Reshaping a nanobody against an eL8/eL30/eS12/Gadd45 domain protein

The target was a ribosomal protein eL8/eL30/eS12/Gadd45 domain-containing protein from the FCB group: MALLGIARRAGAVASGTGSTRRALKEGRARLVLFAQDASETQRDKVMKLLVHGRTPRAIVGTREALGLAVGSAPVSAVAVTDKELAKELIARLAVKSAIPVANGSRR

The starting binder was a 121-residue nanobody: QVQLVETGGGSVQAGDSLTLSCAASERNLSDYVMGWYRQVPGKEREPVAALVVSSGTANYADSVEGRFTISRDNAKNTMYLRMSSLKPEDTAVYYCAAYDLSAPDLSLPYWGQGTQVTVSS

This is the structural model for those sequences.
């Protein structure tokens, strides 16, 4: 979560469902994080833009925790838009088993 | 596409050290996150370590932190996992993996074929 705060201060986070969808549509999203308690409706609005792409996604914490990490009210989704910060987050999430992996060469 | 080949597995005794290598076919890996996973028969693969290639930043699973070190040699295009203070619980097949972030759409990681590590008490 601390790394998300750094990303937010660097202008590398789109916070909330609307901003996340916009970042995806504009090709700026490098990683999408969902709150575990996001409503199905809010998650589906973002997932529709992810279903045809390969942008990595993970479920991380609650809406309150995500909002706190990026200095906002509770949010259901955030997008990381900086490639270098996305790489750091992916590596940290991978060792916490937060990013799905497939056995072998395909998912 | 990147091809990954692990070497360096073997049988050792508890307390020993062992270094695994992962040779990658792709020369420019600056946009990759690379890592090591391990699998015990009957269980899912679990993460061990991950390396951001461009920055050299390393991350470790709690179970190996302080004992294992992930590193990379740019000249040889090879990633290493130095394992020290090995325990019988570290016995597994070890896989190297690579996430390619060079395109806007990521795929699942590329995998090597694995190398067996056996630690006897």
């Amino acid at each position: 979560m601390a790394l998300l705060g750094i990303a937010r201060r660097a202008g590398a986070v789109a916070s909330g469902t609307g901003s996340t969808r916009r970042a995806l549509k504009e090709g700026r999203a490098r990683l999408v994080l969902f709150a575990q308690d996001a409503s199905e409706t809010q998650r589906d609005k973002v997932m529709k833009l992810l279903v045809h792409g390969r942008t990595p996604r993970a479920i991380v914490g609650t809406r309150e925790a995500l909002g706190l990490a990026v200095g906002s009210a509770p949010v259901s989704a955030v997008a990381v838009t900086d490639k270098e910060l996305a790489k750091e987050l992916i590596a940290r999430l991978a060792v916490k088993s937060a990013i799905p992996v497939a056995n072998g060469s395909r998912r | 596409q990147v091809q990954l080949v692990e070497t360096g597995g073997g049988s050792v005794q508890a307390g020993d050290s062992l270094t695994l290598s992962c040779a990658a076919s792709e020369r420019n890996l600056s946009d990759y996150v690379m890592g090591w996973y391990r699998q015990v028969p009957g269980k899912e693969r679990e993460p061990v370590a991950a390396l951001v290639v461009s920055s050299g930043t390393a991350n470790y699973a709690d179970s190996v932190e302080g004992r294992f070190t992930i590193s990379r040699d740019n000249a040889k295009n090879t990633m290493y996992l130095r394992m020290s203070s090995l325990k019988p619980e570290d016995t597994a097949v070890y896989y190297c993996a690579a996430y390619d972030l060079s395109a806007p759409d990521l795929s699942l990681p590329y995998w090597g074929q694995g190398t067996q590590v056996t630690v006897s008490s």

The site centered on a target helix, with charged K83, E84, K87 and E88 followed by nonpolar I90, A91, A94 and V95. Target loops around R54 and V101 also met the binder. Numbering runs sequentially along each chain, without an antibody scheme, and all substitutions were in the binder. Every structure here was modeled, and every binding outcome was a prediction rather than a measurement.

The starting nanobody served as the working design, and the first candidate added S55D and L106F. Binder S55, in CDR2, had hydrogen-bonded to target E88, while L106, in CDR3, lay against target P56 and shared a backbone hydrogen bond with R54. The prediction for this pair: a far worse binder. No reliable binding arrangement emerged. Repulsion between the new aspartate and target E88 was a plausible cause, though the phenylalanine may have contributed.

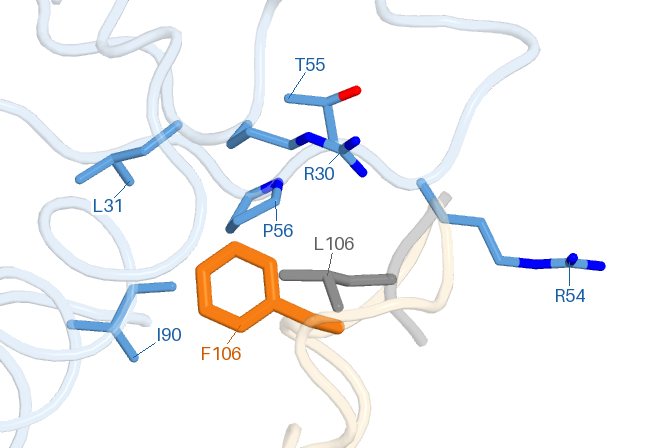
L106F is overlaid on the earlier pose, with the old side chain gray, the new one orange, and target residues including R54, P56 and I90 blue. Only one of the repeated predictions is pictured each time, with dashes for its possible hydrogen bonds; the text follows the consensus of the predictions, so the two can differ.

The next candidate combined Y32F in CDR1 with P104L in CDR3. The tyrosine had only grazed target K87, and the proline target A29, R30 and T55. The computed verdict was essentially unchanged binding, so neither was kept. Binder F32 had no lasting contact, while L104 rested on target R54 and hydrogen-bonded through its backbone to R57, apparently to little net effect.

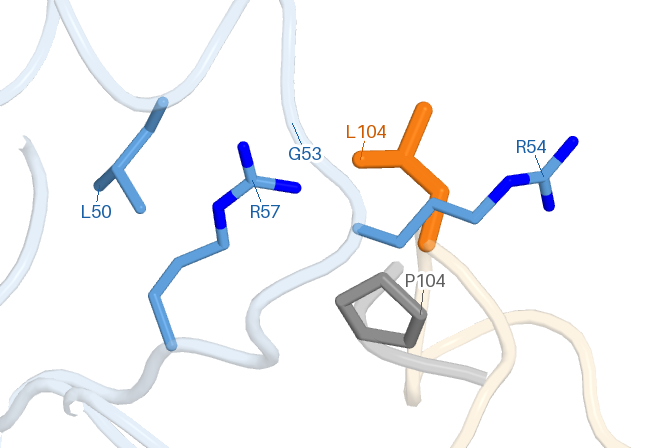
P104L is shown near target R54 and R57, with the old binder overlaid on the new pose.

Y99P and L101F both altered CDR3. The tyrosine had brushed target I99, P100 and V101, and the leucine had leaned on target K87 and I90. Here the call was that predicted binding was sharply down. The binder could not be placed with confidence. Proline may have distorted the loop, or phenylalanine may have crowded the target helix.

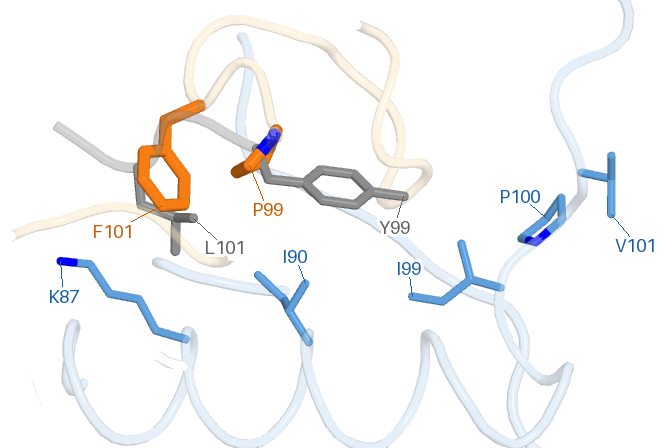
L101F and Y99P are shown with target K87, I90, I99, P100 and V101.

S30D in CDR1 came with D105W in CDR3. The serine's backbone had hydrogen-bonded to target K87, and the aspartate had no regular partner. Predicted binding stayed about level, and the working design stood. Binder D30 kept the bond, which needed no particular side chain, and W105 only skimmed target L24, G27, R54 and T55, probably burying little of its ring.

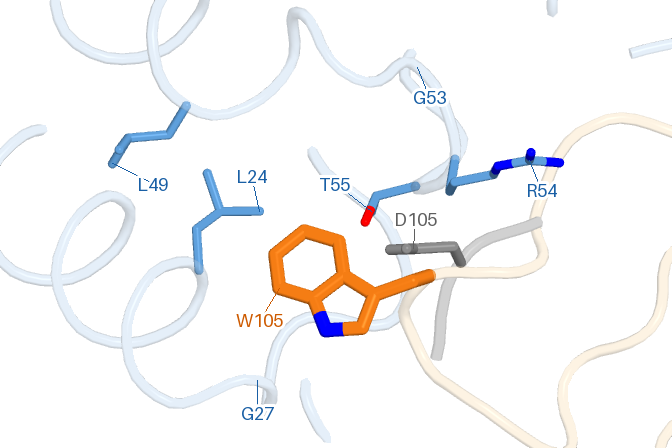
D105W is shown with target L24, G27, R54 and T55.

V52T and S55L changed CDR2, where the valine had sat against target K87 and E88 and the serine had hydrogen-bonded to E88. Given these substitutions, the candidate was expected to fall far short of the working design. Modeling found no dependable pose. Making a packing residue polar and a hydrogen-bonding residue greasy plausibly mismatched this part of the helix.

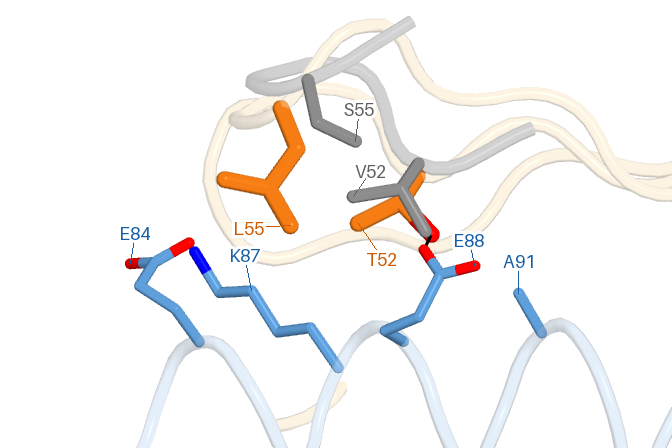
V52T and S55L are shown with target E84, K87, E88 and A91.

Another candidate paired S102L with L106F in CDR3. The serine had lightly touched target K83, and the leucine had contacted target P56 and the R54 backbone. The modeled result: a worse binder. Binder L102 only grazed target R54, F106 spread across target R54 through R57 without the backbone bond, and framework P47 lost contact with target S97. The broader packing perhaps failed to repay those losses.

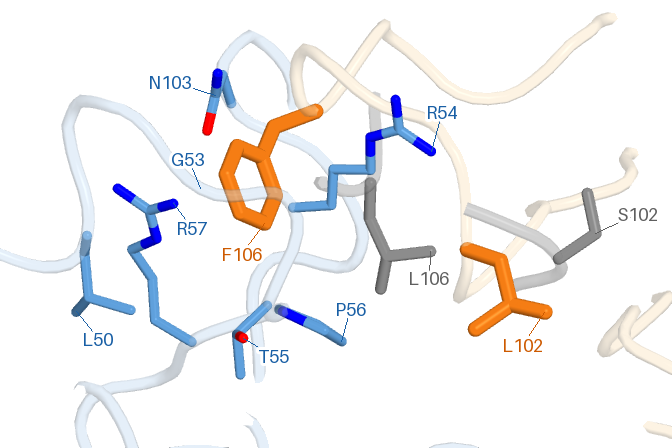
L106F and S102L are shown near target R54 through R57, with the old binder overlaid on the new pose.

D105Y and P109D replaced CDR3 residues that had made no consistent target contact. The verdict was little change in predicted binding, and both were dropped. Yet binder Y105 hydrogen-bonded to the target backbone at K25, G27 and R54, and D109 formed a salt bridge with target R54. Further backbone bonds reached target R30 and T55. These gains did not explain the flat result.

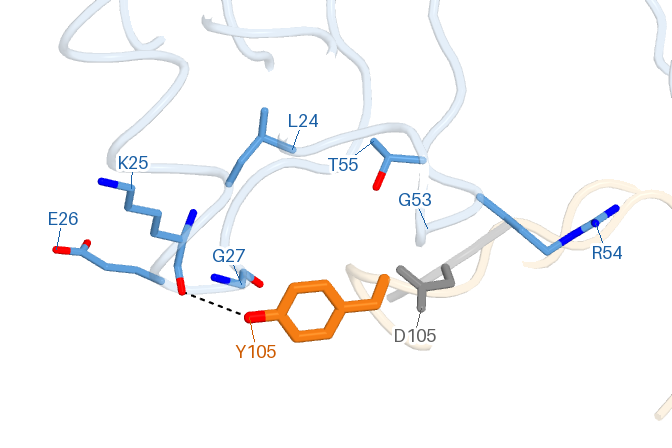
D105Y is shown with target K25, G27 and R54.

S30N was tried with S54R in CDR2. Binder S30 had bonded to target K87 through its backbone, and S54 had hydrogen-bonded to target E84 and K87. The call put predicted binding far down, and no trustworthy pose was found. Since position 30 had tolerated aspartate, suspicion fell on the arginine, a long, positive side chain introduced beside a target lysine.

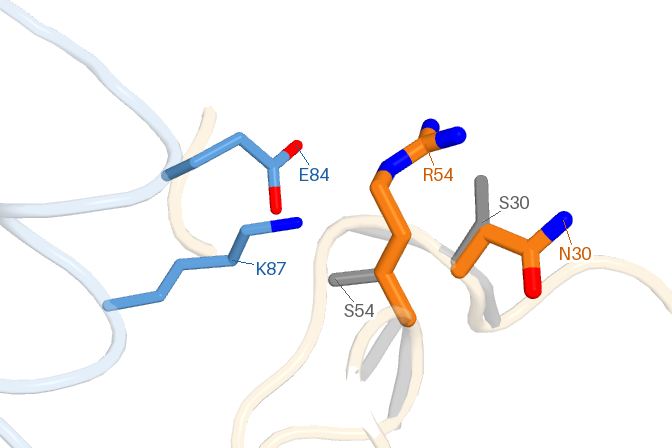
S54R and S30N are overlaid on the earlier pose beside target E84 and K87.

T57S in CDR2 and L101T in CDR3 both trimmed side chains. Binder T57 had hydrogen-bonded to and pressed against target E88, and L101 had rested on target K87 and I90. Predicted binding went up, and this became the working design. Binder S57 kept the hydrogen bond and T101 the packing. Binder N59 and S102 gained hydrogen bonds to target E84's helical neighbor E88 and to target R54, respectively, though binder V33 and N59 lost some packing. The smaller residues may have let nearby polar groups settle closer.

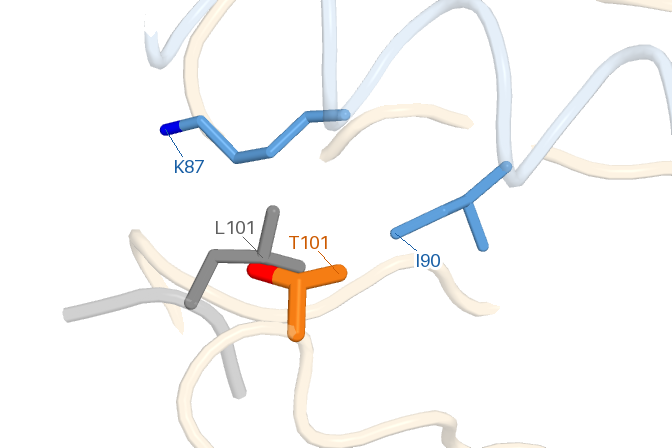
L101T is shown with target K87 and I90.

T101R and S107E were then made in CDR3. The threonine had lain against target K87 and I90, and the serine had shared a backbone hydrogen bond with target A102. With these changes, the candidate was expected to bind much less well than the working design. It had no convincing pose. Arginine near target K83 and K87 may have brought crowding and repulsion, but the glutamate's role could not be separated.

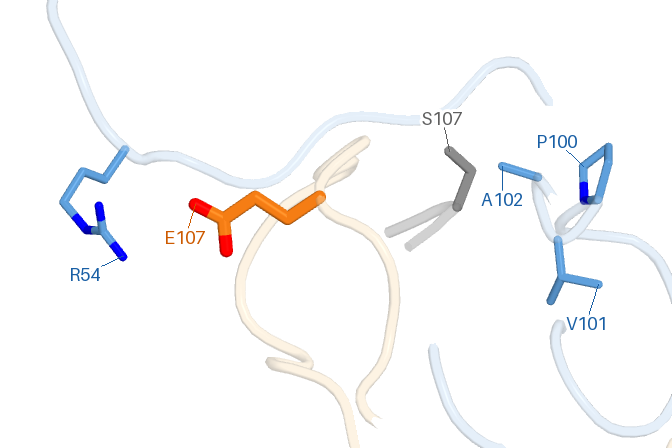
S107E is overlaid on the earlier pose with target R54, P100, V101 and A102.

S54G and S57E replaced CDR2 serines, the first hydrogen-bonded to target E84 and K87 and the second to target E88. The prediction: a worse binder. Binder G54 held no stable contact, and E57 lay against target E88, bringing like charges together. Either change could have cost binding.

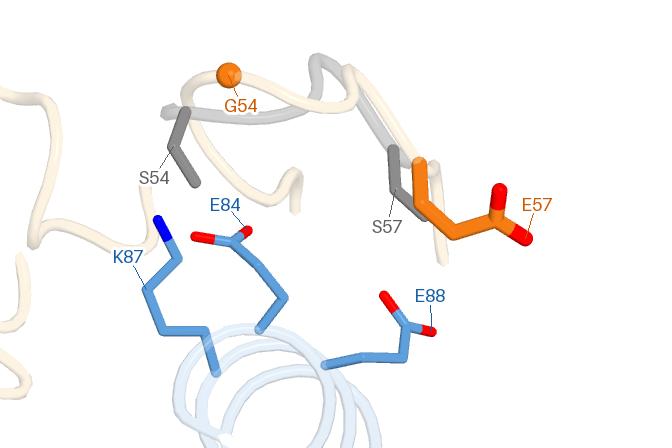
S57E and S54G are shown with target E84, K87 and E88.

T101Y came with L106M. The threonine had contacted target K87 and I90, and the leucine by now nestled among target P56, I90 and I99. The computed verdict was greatly reduced binding. The binder shifted, with Y101 bonding to the target R30 backbone and spreading over target P56, K83, A86, K87 and I90, while M106 merely brushed target R54. The ring may have taken space that position 106 had filled more usefully.

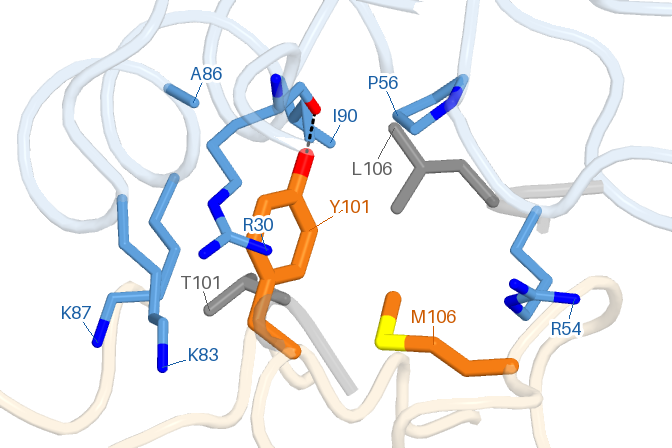
T101Y and L106M are shown near target R54, P56, K87 and I90, with the old binder overlaid on the new pose.

S102N and S107Q lengthened CDR3 serines whose backbones had hydrogen-bonded to target R54 and A102, respectively. The call was that predicted binding was up, and both joined the working design. The backbone bonds survived, while binder N102 added a hydrogen bond to target K83 and Q107 one to the target P100 backbone. Binder T101 also bonded to K83, which lost its salt bridge with binder D31. The amides probably reached partners that serine could not.

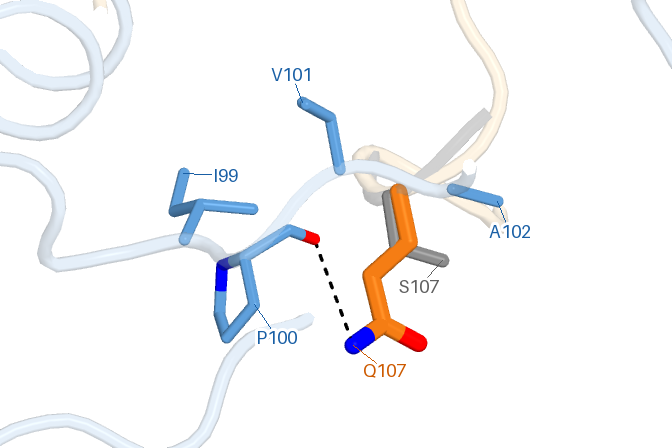
S107Q is shown with target I99, P100, V101 and A102.

Y99I and A103S followed in CDR3. The tyrosine now rested on target A94 and V101, and the alanine scarcely met target R54 and P56. Modeled binding rose, and the pair was carried forward. Binder I99 only grazed target I90 and A94, but S103 hydrogen-bonded to target R106, and binder L108 and Q107 gained packing against target R106 and P100, respectively. Binder V33 and P104 each lost a contact. A closer hold on the target's tail was a plausible reason for the gain.

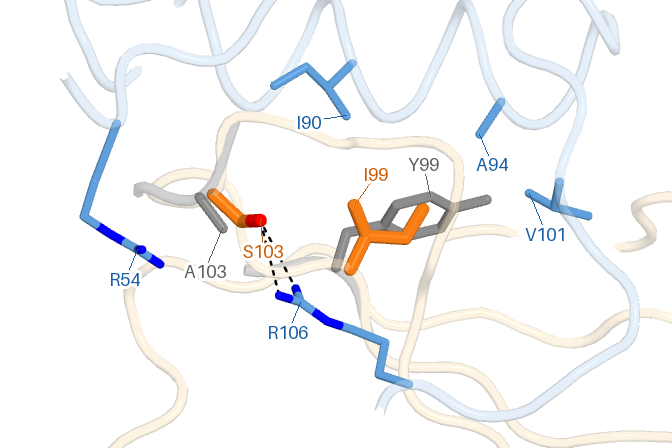
A103S and Y99I are shown with target I90, A94, V101 and R106.

A50V and V52Y enlarged CDR2 residues, the alanine having sat against target A91 and the valine against target K87 and E88. Given this pair, expected binding fell far short of the working design's. No credible pose emerged, perhaps because this face lay too close to the helix to accept more bulk.

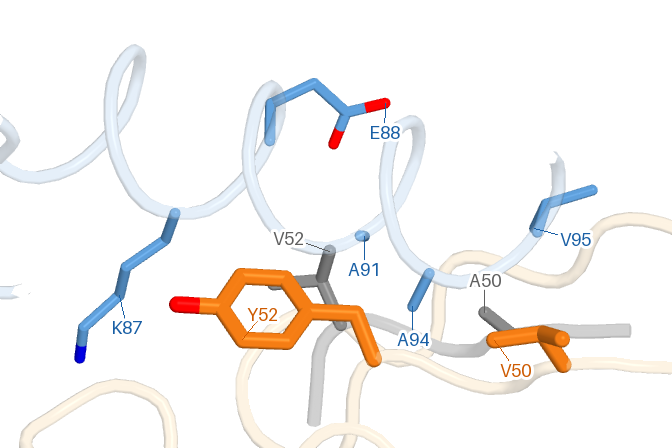
V52Y and A50V are shown with target K87, E88 and A91.

N102G and S103D replaced CDR3 side chains that had hydrogen-bonded to target K83 and R106, respectively. The computed result: a worse binder. Binder D103 formed a salt bridge with target R106, and D31 regained its bridge to target K83. However, binder G102 kept only its backbone bond to target R54, and T101 lost its backbone bond to K83. Those losses, or a floppier loop, may have outweighed the new charge pairs.

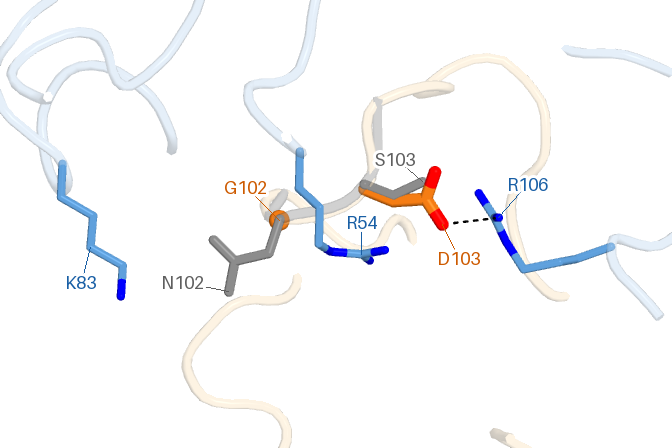
S103D and N102G are shown with target R54, K83 and R106.

The best design carried T57S, Y99I, L101T, S102N, A103S and S107Q, had a confidently modeled interface, and was predicted to bind far better than the start: QVQLVETGGGSVQAGDSLTLSCAASERNLSDYVMGWYRQVPGKEREPVAALVVSSGSANYADSVEGRFTISRDNAKNTMYLRMSSLKPEDTAVYYCAAIDTNSPDLQLPYWGQGTQVTVSS

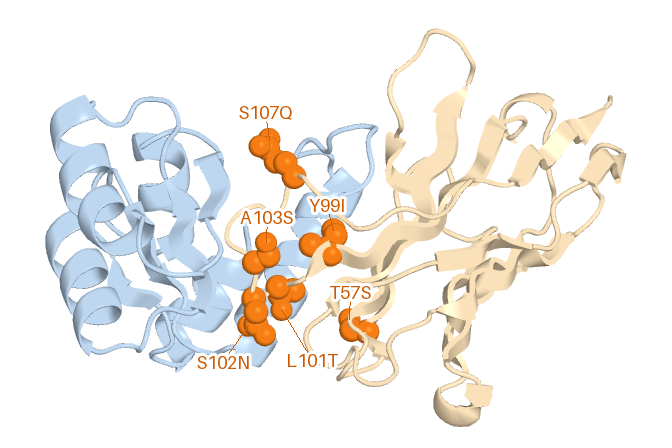
The final complex is shown with the target pale blue, the binder pale orange and the changed side chains as orange spheres.

Because substitutions came in pairs, preferences at single positions remained inferences. Along the target helix, the predictions favored compact binder residues: nonpolar V33, A50 and V52 for packing, and neutral hydrogen-bonders S54, S57 and N59 for target E84, K87 and E88. Framework Y37, P47, D62 and W111 supported the interface but were never varied. In CDR3, the predictions favored a small threonine at 101, leucine at 106 against target P56, I90 and I99, and uncharged polar side chains at 102, 103 and 107 to reach target K83, R106 and the P100 backbone.

The predictions disfavored candidates with acids facing target E88, extra bulk at binder positions 50, 52, 54 or 101, arginine near target K87, proline at binder position 99, or glycine in place of a hydrogen-bonding side chain. Extra contacts from substitutions at binder positions 104, 105 and 109 brought no clear predicted benefit.